# Three loops of a nanobody against the DUF3168 domain-containing protein

The target is the DUF3168 domain-containing protein from an unclassified *Maricaulis*.

Target sequence: MSLPETHVREAITHMLEVSAEARSLFGSPLRLADAPGQRLAFPYLGWGRVQCRDRAAPDLDLIEVRQDLLVWDREDQIHQLTGQLRQILRRGTLPDLSPWVMMSLLPVFTDSFQTRRPQIRRGLIRFRALIASQEDIPT

Starting nanobody, the first reference, numbered sequentially along the chain: EVQLQASGGGLVQAGGSLRLSCAASRSLSGFYRMGWYRQAPGKQRELVASISKFGVLDYPDSVKGRFAISRDNAENTVYLQMNSLKPEDTAVYYCNTQDYNGRQFWGQGTQVTVSS

Predicted complex (target, then binder):
């Protein structure tokens, strides 16, 4: 059984991979950083903080996942780029990630700020996902 | 962590074909893309073909129409069919996977040599 946060990352990655706009912005294959400080061409993506909370109900185990998606770029483009990324993911179709059922995936917070290195900016989009596992549902 | 073993390289005449295989030590279902890269002496490694878990294919113009990537999930194997080979395709070919965290895993290279 894979972890629910892995399926959130899989869903987001899939929605970007099938988007011609996302591939134009972030490359094909997508420029997705493995760790902080990895050197990739700008702009590139990375994962930020993840939080998981159980939201169990009598007949359904729900898991709330909050996953930060980071975007790195140069100069003053970061605000526009972060907004474009948010819209791509807002318009995207949730993939089938059986046995998990992703009930929702929504952006709930967006921010951008300057890093320690001049001319490098970081954008952040925080997603909230609600997930159930079909294997955890009594039938 | 996955171990990748590439095979199928060799010497072939221009116009010929080769099929490369990359066997994974475990299921490929945990990886968002699999690919082949090549590196000729004195050059940077370049993408040759990739296929995502969701079937998205990428090829550079230099091989488009001549090379085809495919995968067999039951066998945990990725293939590169190389047709109409040219001397400029001579290189060491590496297979690669990338997981959803951005980590990349590389196999050992297999030499492909195309004689005129």
């Amino acid at each position: 059984m894979s972890l629910p946060e892995t399926h959130v990352r899989e869903a987001i990655t899939h929605m970007l991979e099938v988007s011609a706009e996302a591939r134009s912005l972030f490359g094909s294959p997508l420029r997705l950083a493995d760790a902080p400080g990895q050197r990739l061409a700008f702009p590139y993506l990375g994962w930020g903080r993840v939080q998981c909370r159980d939201r169990a109900a009598p007949d359904l185990d729900l898991i709330e996942v909050r996953q930060d998606l980071l975007v790195w770029d140069r100069e003053d483009q970061i605000h526009q780029l972060t907004g474009q990324l948010r819209q791509i993911l807002r318009r995207g179709t949730l993939p089938d990630l059986s046995p998990w059922v992703m009930m929702s995936l929504l952006p709930v917070f967006t921010d951008s700020f300057q890093t320690r290195r001049p001319q490098i900016r970081r954008g952040l989009i925080r997603f909230r996902a609600l997930i159930a596992s079909q294997e955890d549902i009594p039938t | 962590e996955v171990q990748l073993q590439a095979s199928g390289g060799g010497l072939v005449q221009a116009g010929g074909s080769l099929r490369l295989s990359c066997a994974a030590s475990r299921s490929l279902s945990g990886f968002y893309r699999m690919g082949w890269y090549r590196q000729a002496p004195g050059k940077q490694r370049e993408l040759v073909a990739s296929i995502s878990k969701f079937g998205v294919l990428d090829y550079p113009d230099s091989v488009k129409g001549r090379f085809a990537i495919s995968r067999d999930n039951a066998e945990n194997t990725v293939y590169l069919q190389m047709n109409s080979l040219k001397p400029e395709d001579t290189a060491v070919y590496y297979c690669n996977t990338q997981d959803y965290n951005g980590r990349q895993f590389w196999g050992q290279g297999t030499q492909v040599t195309v004689s005129s």

All structures and binding effects described here were predicted by computation; none was measured in a laboratory.

## CDR3 and its neighbour in CDR1

The first mutant carried p.Asn101His in CDR3. In the reference, the binder's Asn101 hydrogen-bonded to the target's Arg9. The mutant scored far below the reference, which was kept. The model no longer placed the binder reliably, so there were no new contacts to read. Histidine can also hydrogen-bond, so lost polarity is not an obvious cause; its larger ring may have fitted poorly in this version of the interface.

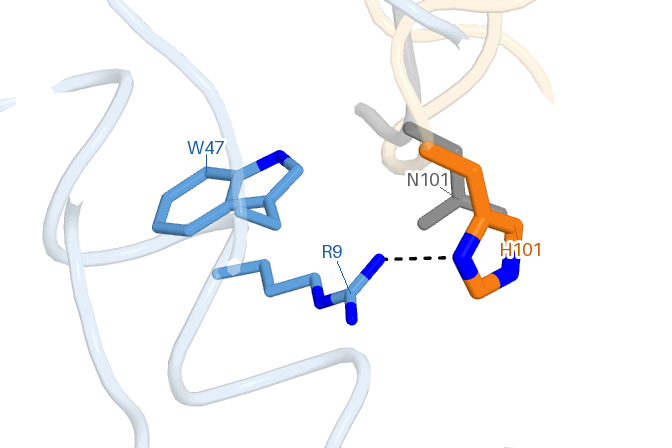
The binder substitution p.Asn101His near target Arg9 and Trp47, with the old side chain gray, the new one orange and target residues blue. The close-ups each come from a single predicted structure, whose polar contacts are dashed; the text counts only contacts that most of the models share.

The next mutant paired p.Tyr32Met in CDR1 with p.Tyr100Trp in CDR3. The binder's Tyr32 packed against target Thr13 and Glu17, and its side chain hydrogen-bonded to the backbone of target Leu30. Tyr100 lay against target Arg9, Glu10 and Thr13, while its own backbone hydrogen-bonded to target Trp47. The modelled interface deteriorated sharply, and the reference stayed in place. No trustworthy arrangement emerged. Methionine cannot replace tyrosine's side-chain hydrogen bond, which may have contributed, but the pair does not show which substitution did the harm.

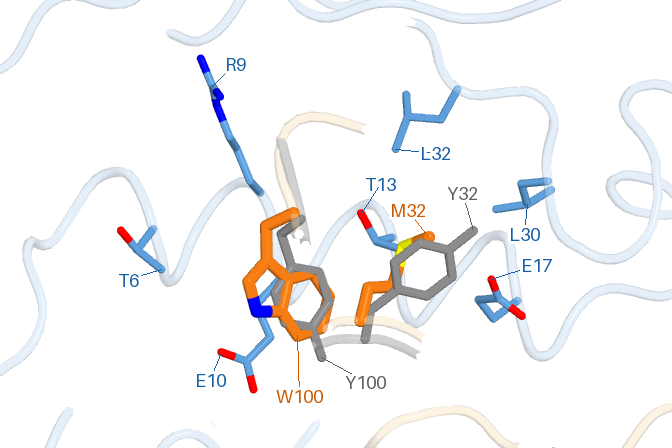
The binder substitutions p.Tyr32Met and p.Tyr100Trp, with target Arg9, Glu10, Thr13, Glu17 and Leu30 among the residues drawn.

A third mutant tested p.Gly102Ala in CDR3. Gly102 made only slight contact with target Leu32, Ala33 and Asp34. The score was essentially level with the reference, so the substitution was not carried forward. Ala102 now packed against target Leu32, and the binder's Phe54 gained contact with target Pro95. The added methyl group probably explains the closer contact with Leu32, though this brought no clear predicted benefit.

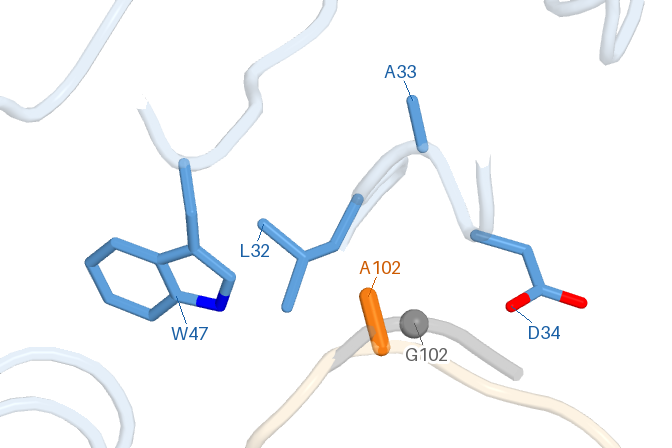
The binder substitution p.Gly102Ala beside target Leu32, Ala33, Asp34 and Trp47.

Next came p.Arg103Trp, also in CDR3. Arg103 packed against target Asp34 and hydrogen-bonded to it through the binder's backbone. This mutant scored far below the reference, which remained unchanged. The prediction offered no dependable position for Trp103. One plausible reason is charge: tryptophan gave up arginine's positive charge near the negative Asp34.

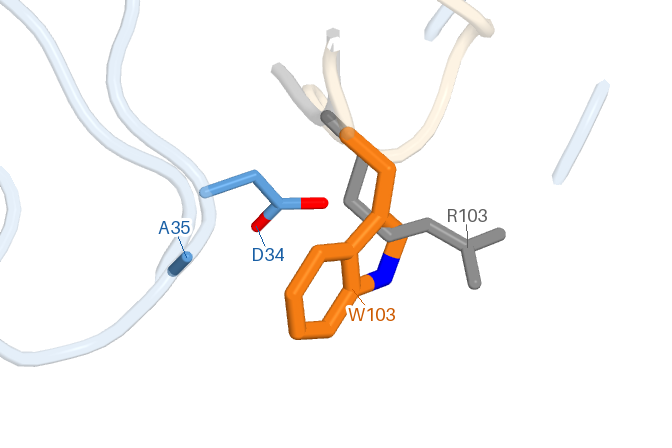
The binder substitution p.Arg103Trp near target Asp34 and Ala35.

## CDR2 beside CDR1 and CDR3

The following mutant combined p.Val56Ile in CDR2 with p.Tyr100Phe in CDR3. Val56 had only grazed target Glu17, while Tyr100 made the contacts already described with Arg9, Glu10, Thr13 and Trp47. The modelled interface improved greatly, and this mutant became the new reference. Ile56 packed against target Glu17. Phe100 kept its packing on Glu10 and Thr13 and its backbone bond to Trp47, but lost its contact with Arg9. Elsewhere, the binder's Tyr32 gained a hydrogen bond to target Glu17 and its Phe54 reached Thr13, although its Asp58 now sat near the like-charged Glu17. Isoleucine's larger side chain may account for the firmer contact at position 56, but the gain cannot be divided between the two substitutions.

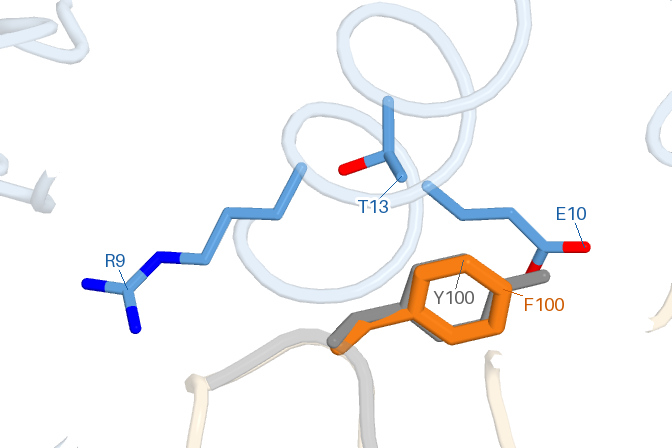
The binder substitution p.Tyr100Phe, from the mutant that also carried p.Val56Ile, near target Arg9, Glu10 and Thr13.

On this new reference, p.Gly30Ala and p.Arg33Lys were introduced together in CDR1. Gly30 had no steady contact with the target, while Arg33 packed against target Pro29. The mutant scored far below the reference and was not carried forward. Its binding arrangement was too uncertain to interpret. Lysine keeps the positive charge but lacks arginine's broad, flat end group, so it may have covered Pro29 less well; the role of Ala30 remains unresolved.

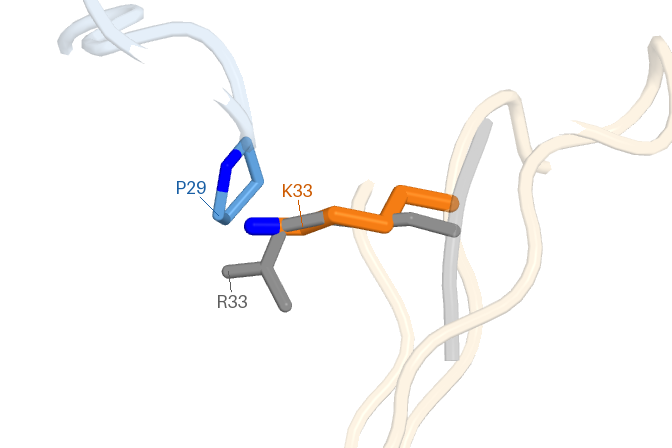
The binder substitution p.Arg33Lys, from the mutant that also carried p.Gly30Ala, beside target Pro29.

The substitution p.Gly102Ala was then tested on the updated reference, which contained Ile56 and Phe100. Gly102 still made only light contact with target Leu32, Ala33 and Asp34. This time the mutant scored above the reference and replaced it. Ala102 packed against target Leu32. The binder's Asn101 gained packing on Arg9, and its Gln104 gained both packing and a backbone hydrogen bond to Asp34. Arg103 lost its packing on Asp34, while Asp58 was no longer close to Glu17. The small nonpolar methyl group probably suited Leu32, and the changed surroundings may explain why the benefit appeared only now.

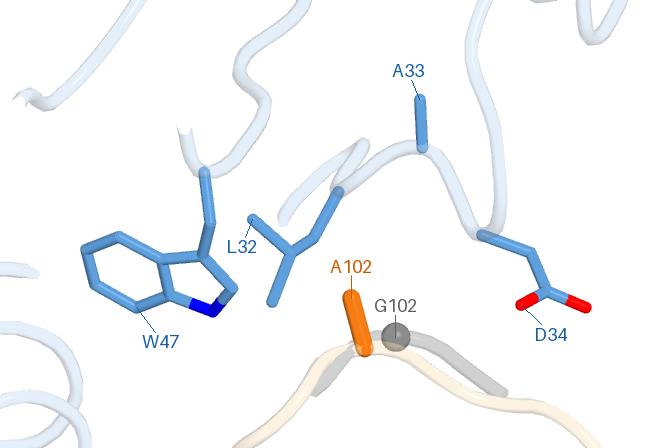
The binder substitution p.Gly102Ala on the updated reference, with target Leu32, Ala33, Asp34 and Trp47.

Two CDR2 substitutions followed, p.Ser52Asp and p.Phe54Pro. Ser52 hydrogen-bonded to target Glu17, and Phe54 packed against target Thr13, His14 and Glu17. The modelled interface deteriorated sharply, leaving the reference as it was. No new contacts could be assigned with confidence. Asp52 would place a negative charge near the negative Glu17, a likely source of repulsion, but the effect of Pro54 was not separated from it.

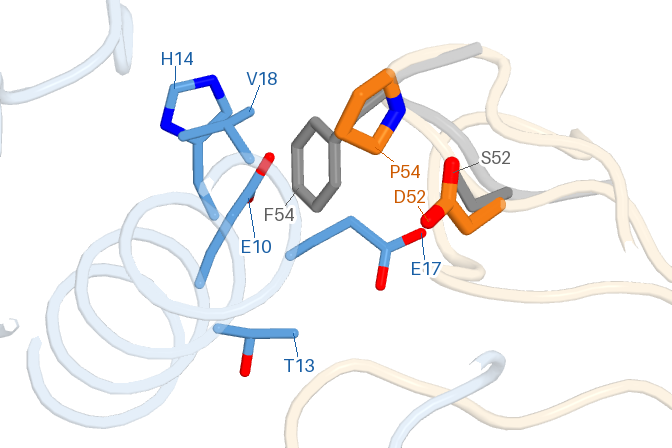
The binder substitutions p.Ser52Asp and p.Phe54Pro laid onto the earlier design's pose, near target Glu10, Thr13, His14, Glu17 and Val18.

## The ends of the CDR2 and CDR3 contacts

The next mutant joined p.Asp58Tyr in CDR2 to p.Asn101Leu in CDR3. Asp58 hydrogen-bonded to target Ser28 and packed on Ser28 and Pro29. Asn101 hydrogen-bonded to target Thr6 and Arg9 and also packed on Arg9. The mutant scored below the reference, a plain loss, and was set aside. Tyr58 still packed on Ser28 and Pro29, Leu101 still packed on Arg9, and the binder's framework residue Leu47 gained contact with Pro29. What disappeared were the hydrogen bonds at both positions, which probably outweighed the packing that remained.

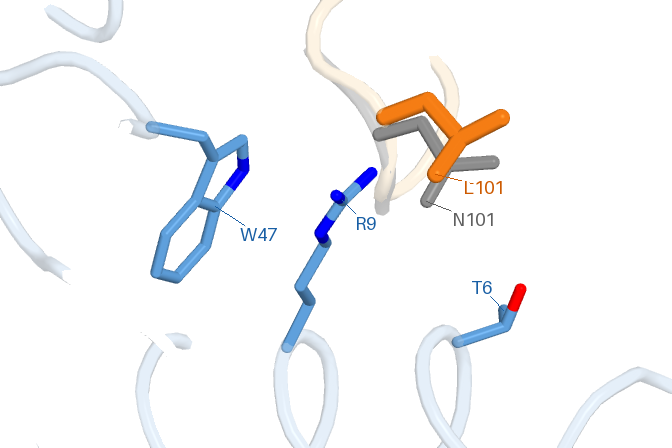
The binder substitution p.Asn101Leu, from the mutant that also carried p.Asp58Tyr, near target Thr6, Arg9 and Trp47.

Another pair placed p.Ser52Ala in CDR2 and p.Arg103Met in CDR3. Ser52 supplied a hydrogen bond to target Glu17; Arg103 now made only marginal contact with target Asp34. The score fell far below that of the reference, which was retained. The model did not settle on a credible interface. Alanine cannot form serine's side-chain hydrogen bond, a possible cause, although the loss of Arg103 was tested at the same time.

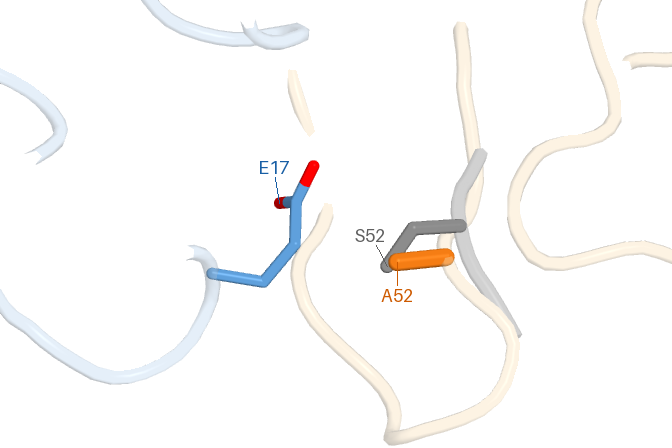
The binder substitution p.Ser52Ala, from the mutant that also carried p.Arg103Met, beside target Glu17.

In CDR3, p.Gln98Val was combined with p.Phe100Lys. Gln98 packed on target Leu32, and its side chain hydrogen-bonded to that residue's backbone. Phe100 packed on target Glu10 and Thr13, with its own backbone bonded to Trp47. The result was a severe predicted deterioration, so neither substitution was kept. The resulting contacts were too uncertain to list. Valine cannot make glutamine's side-chain hydrogen bond, which may be part of the explanation; the contribution of Lys100 is unknown.

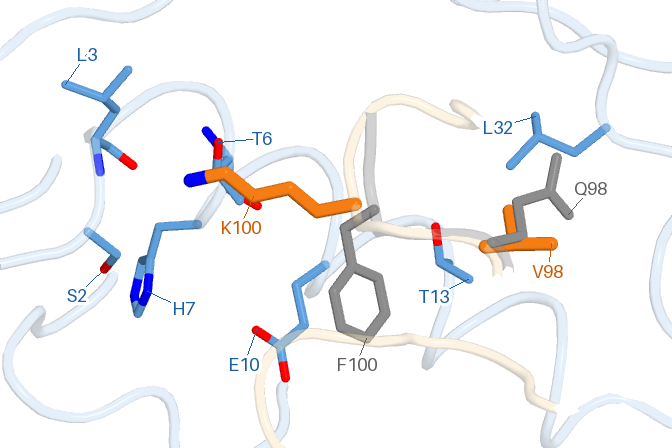
The binder substitutions p.Gln98Val and p.Phe100Lys laid onto the earlier design's pose, with target Glu10, Thr13 and Leu32 among the residues drawn.

The next mutant paired p.Phe54Ile in CDR2 with p.Asn101His in CDR3. Phe54 packed on target Thr13, His14 and Glu17, and Asn101 hydrogen-bonded to Thr6 and Arg9 while packing on Arg9. The modelled interface improved, and the mutant became the reference. Ile54 kept its contacts with His14 and Glu17 but lost Thr13. His101 retained both hydrogen bonds and packed on Thr6 as well as Arg9, while the binder's Tyr32 lost its hydrogen bond to Glu17. The larger histidine ring may explain the added contact with Thr6, but the overall gain belongs to the pair. Histidine had failed at this position on the starting design, so its value appears to depend on context.

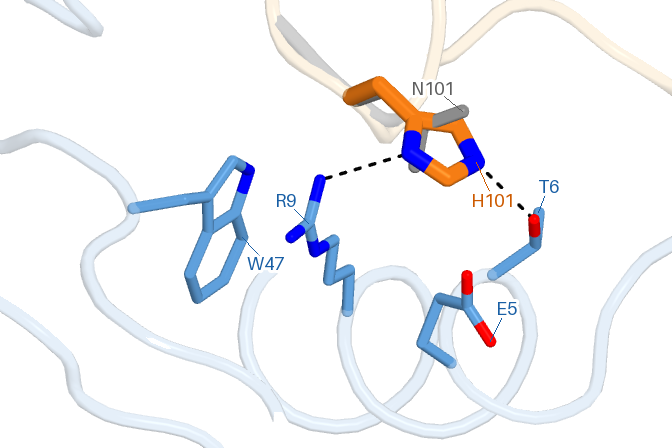
The binder substitution p.Asn101His, from the mutant that also carried p.Phe54Ile, near target Glu5, Thr6, Arg9 and Trp47.

With that reference, p.Asp58Tyr was joined to p.Phe100Tyr. Asp58 still hydrogen-bonded to target Ser28 and packed on Ser28 and Pro29; Phe100 still packed on Glu10 and Thr13 and used its backbone to bond to Trp47. The mutant scored far below the reference and was dropped. No reliable contacts were predicted. Losing Asp58's hydrogen bond may have mattered, but Tyr100 was changed alongside it, so the cause is unsettled.

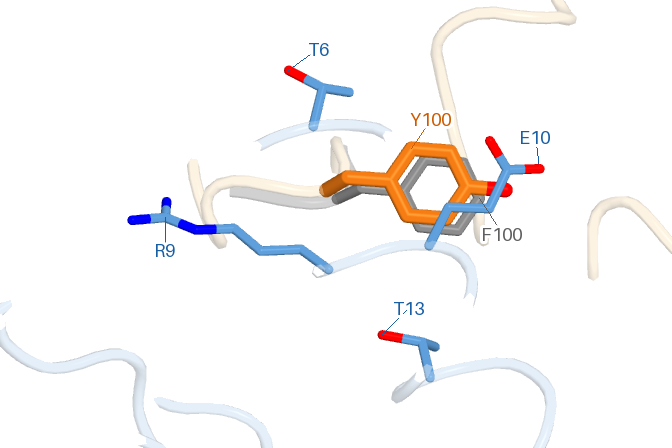
The binder substitution p.Phe100Tyr, from the mutant that also carried p.Asp58Tyr, laid onto the earlier design's pose near target Thr6, Arg9, Glu10 and Thr13.

## All three loops

The CDR3 substitution p.His101Ser was tested alone. His101 hydrogen-bonded to target Thr6 and Arg9 and packed on both. The score was virtually unchanged, and the reference kept its histidine. Ser101 held only a hydrogen bond to Arg9. That surviving polar contact may have been enough to offset the lost packing, though the contacts alone do not fully explain the even result.

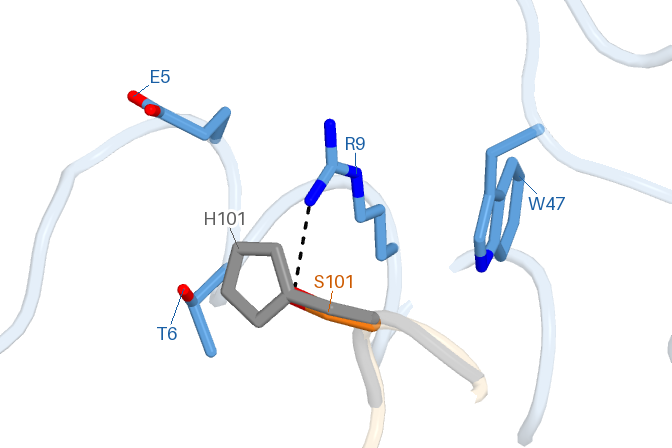
The binder substitution p.His101Ser near target Glu5, Thr6, Arg9 and Trp47.

The following mutant carried p.Tyr32Lys in CDR1 and p.Gln98Glu in CDR3. Tyr32 packed on target Thr13, Glu17 and Leu30, and its side chain hydrogen-bonded to the backbone of Leu30. Gln98 made a similar side-chain bond to the backbone of Leu32. The modelled interface deteriorated greatly, and the reference was retained. The new side chains could not be placed convincingly. Lysine lacks tyrosine's aromatic ring and so may have packed less well, but Glu98 could also have contributed.

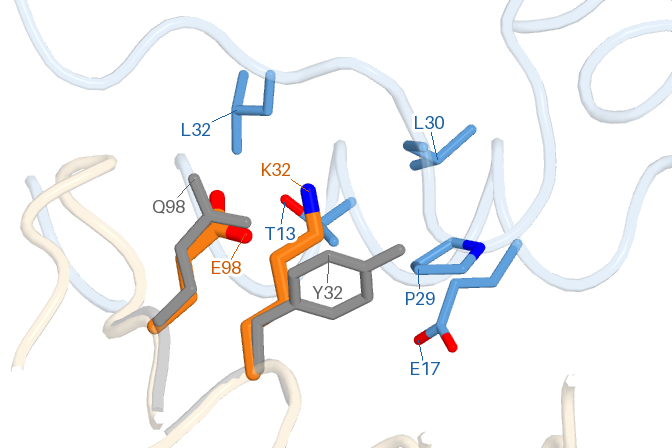
The binder substitutions p.Tyr32Lys and p.Gln98Glu laid onto the earlier design's pose, near target Thr13, Glu17, Pro29, Leu30 and Leu32.

Next, p.Ser52Asn and p.Ile56Thr were combined in CDR2. Ser52 hydrogen-bonded to target Glu17, against which Ile56 also packed. The mutant scored far below the reference and was rejected. Its predicted placement was not dependable. Threonine is smaller and more polar than isoleucine, so it may have packed less well here; Asn52, bulkier than serine, remains an equally possible cause.

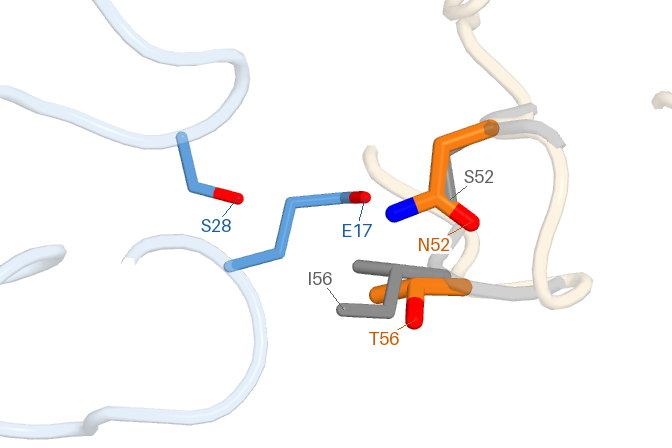
The binder substitutions p.Ser52Asn and p.Ile56Thr laid onto the earlier design's pose, near target Glu17 and Ser28.

The last mutant joined p.Asp58Glu in CDR2 to p.Arg103Gly in CDR3. Asp58 hydrogen-bonded to target Ser28 and packed on Ser28 and Pro29, while Arg103 lay at the edge of contact with Asp34. The modelled interface deteriorated severely, so the reference stood. No firm contacts could be recovered. Glutamate preserves the charge of aspartate but is longer, and may not have fitted the same space; the simultaneous loss of Arg103 leaves this uncertain.

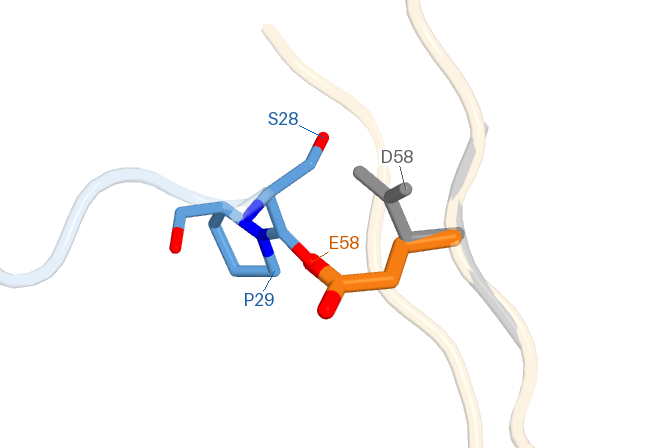
The binder substitution p.Asp58Glu, from the mutant that also carried p.Arg103Gly, laid onto the earlier design's pose near target Ser28 and Pro29.

The best design overall was therefore the mutant that introduced Ile54 and His101, which also carried Ile56, Phe100 and Ala102. It scored far above the starting nanobody, with a confidently predicted interface.

Final nanobody sequence: EVQLQASGGGLVQAGGSLRLSCAASRSLSGFYRMGWYRQAPGKQRELVASISKIGILDYPDSVKGRFAISRDNAENTVYLQMNSLKPEDTAVYYCNTQDFHARQFWGQGTQVTVSS

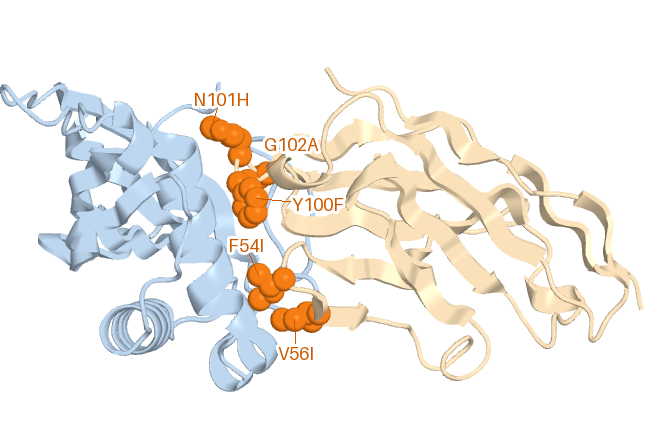
The whole final complex, with the target pale blue, the binder pale orange, and the side chains that differ from the start shown as orange spheres.

## What this target wants from a binder

The predictions favor an aromatic residue at binder position 100, against target Glu10 and Thr13. Phenylalanine belongs to the best design, although its advantage over tyrosine was never isolated. In CDR1, they favor keeping Tyr32 for its packing and its bond to the backbone of Leu30, and Arg33 against Pro29.

In CDR2, Ser52 appears well suited to Glu17: aspartate, alanine and asparagine all accompanied large losses, but always with another substitution. Isoleucine is favored at positions 54 and 56, with the same caution about paired changes. Asp58 is best kept for its hydrogen bond to Ser28, and Lys53 for its salt bridge to Glu10, though Lys53 was never varied.

In CDR3, Gln98 is favored for its bond to the backbone of Leu32, and a small alanine at 102 for packing on that same residue, a benefit that depended on the surrounding sequence. Position 101 seems to want a polar side chain that can reach Arg9; histidine and serine scored alike in the latest setting. Arg103 is worth keeping near Asp34 even where its contact is slight: tryptophan alone brought a large predicted loss, and methionine and glycine did so in pairs.

The main things to avoid are extra negative charge facing Glu17, the loss of side-chain hydrogen bonds to Ser28, Leu30 and Leu32, and the assumption that a substitution will behave the same way in every version of the binder.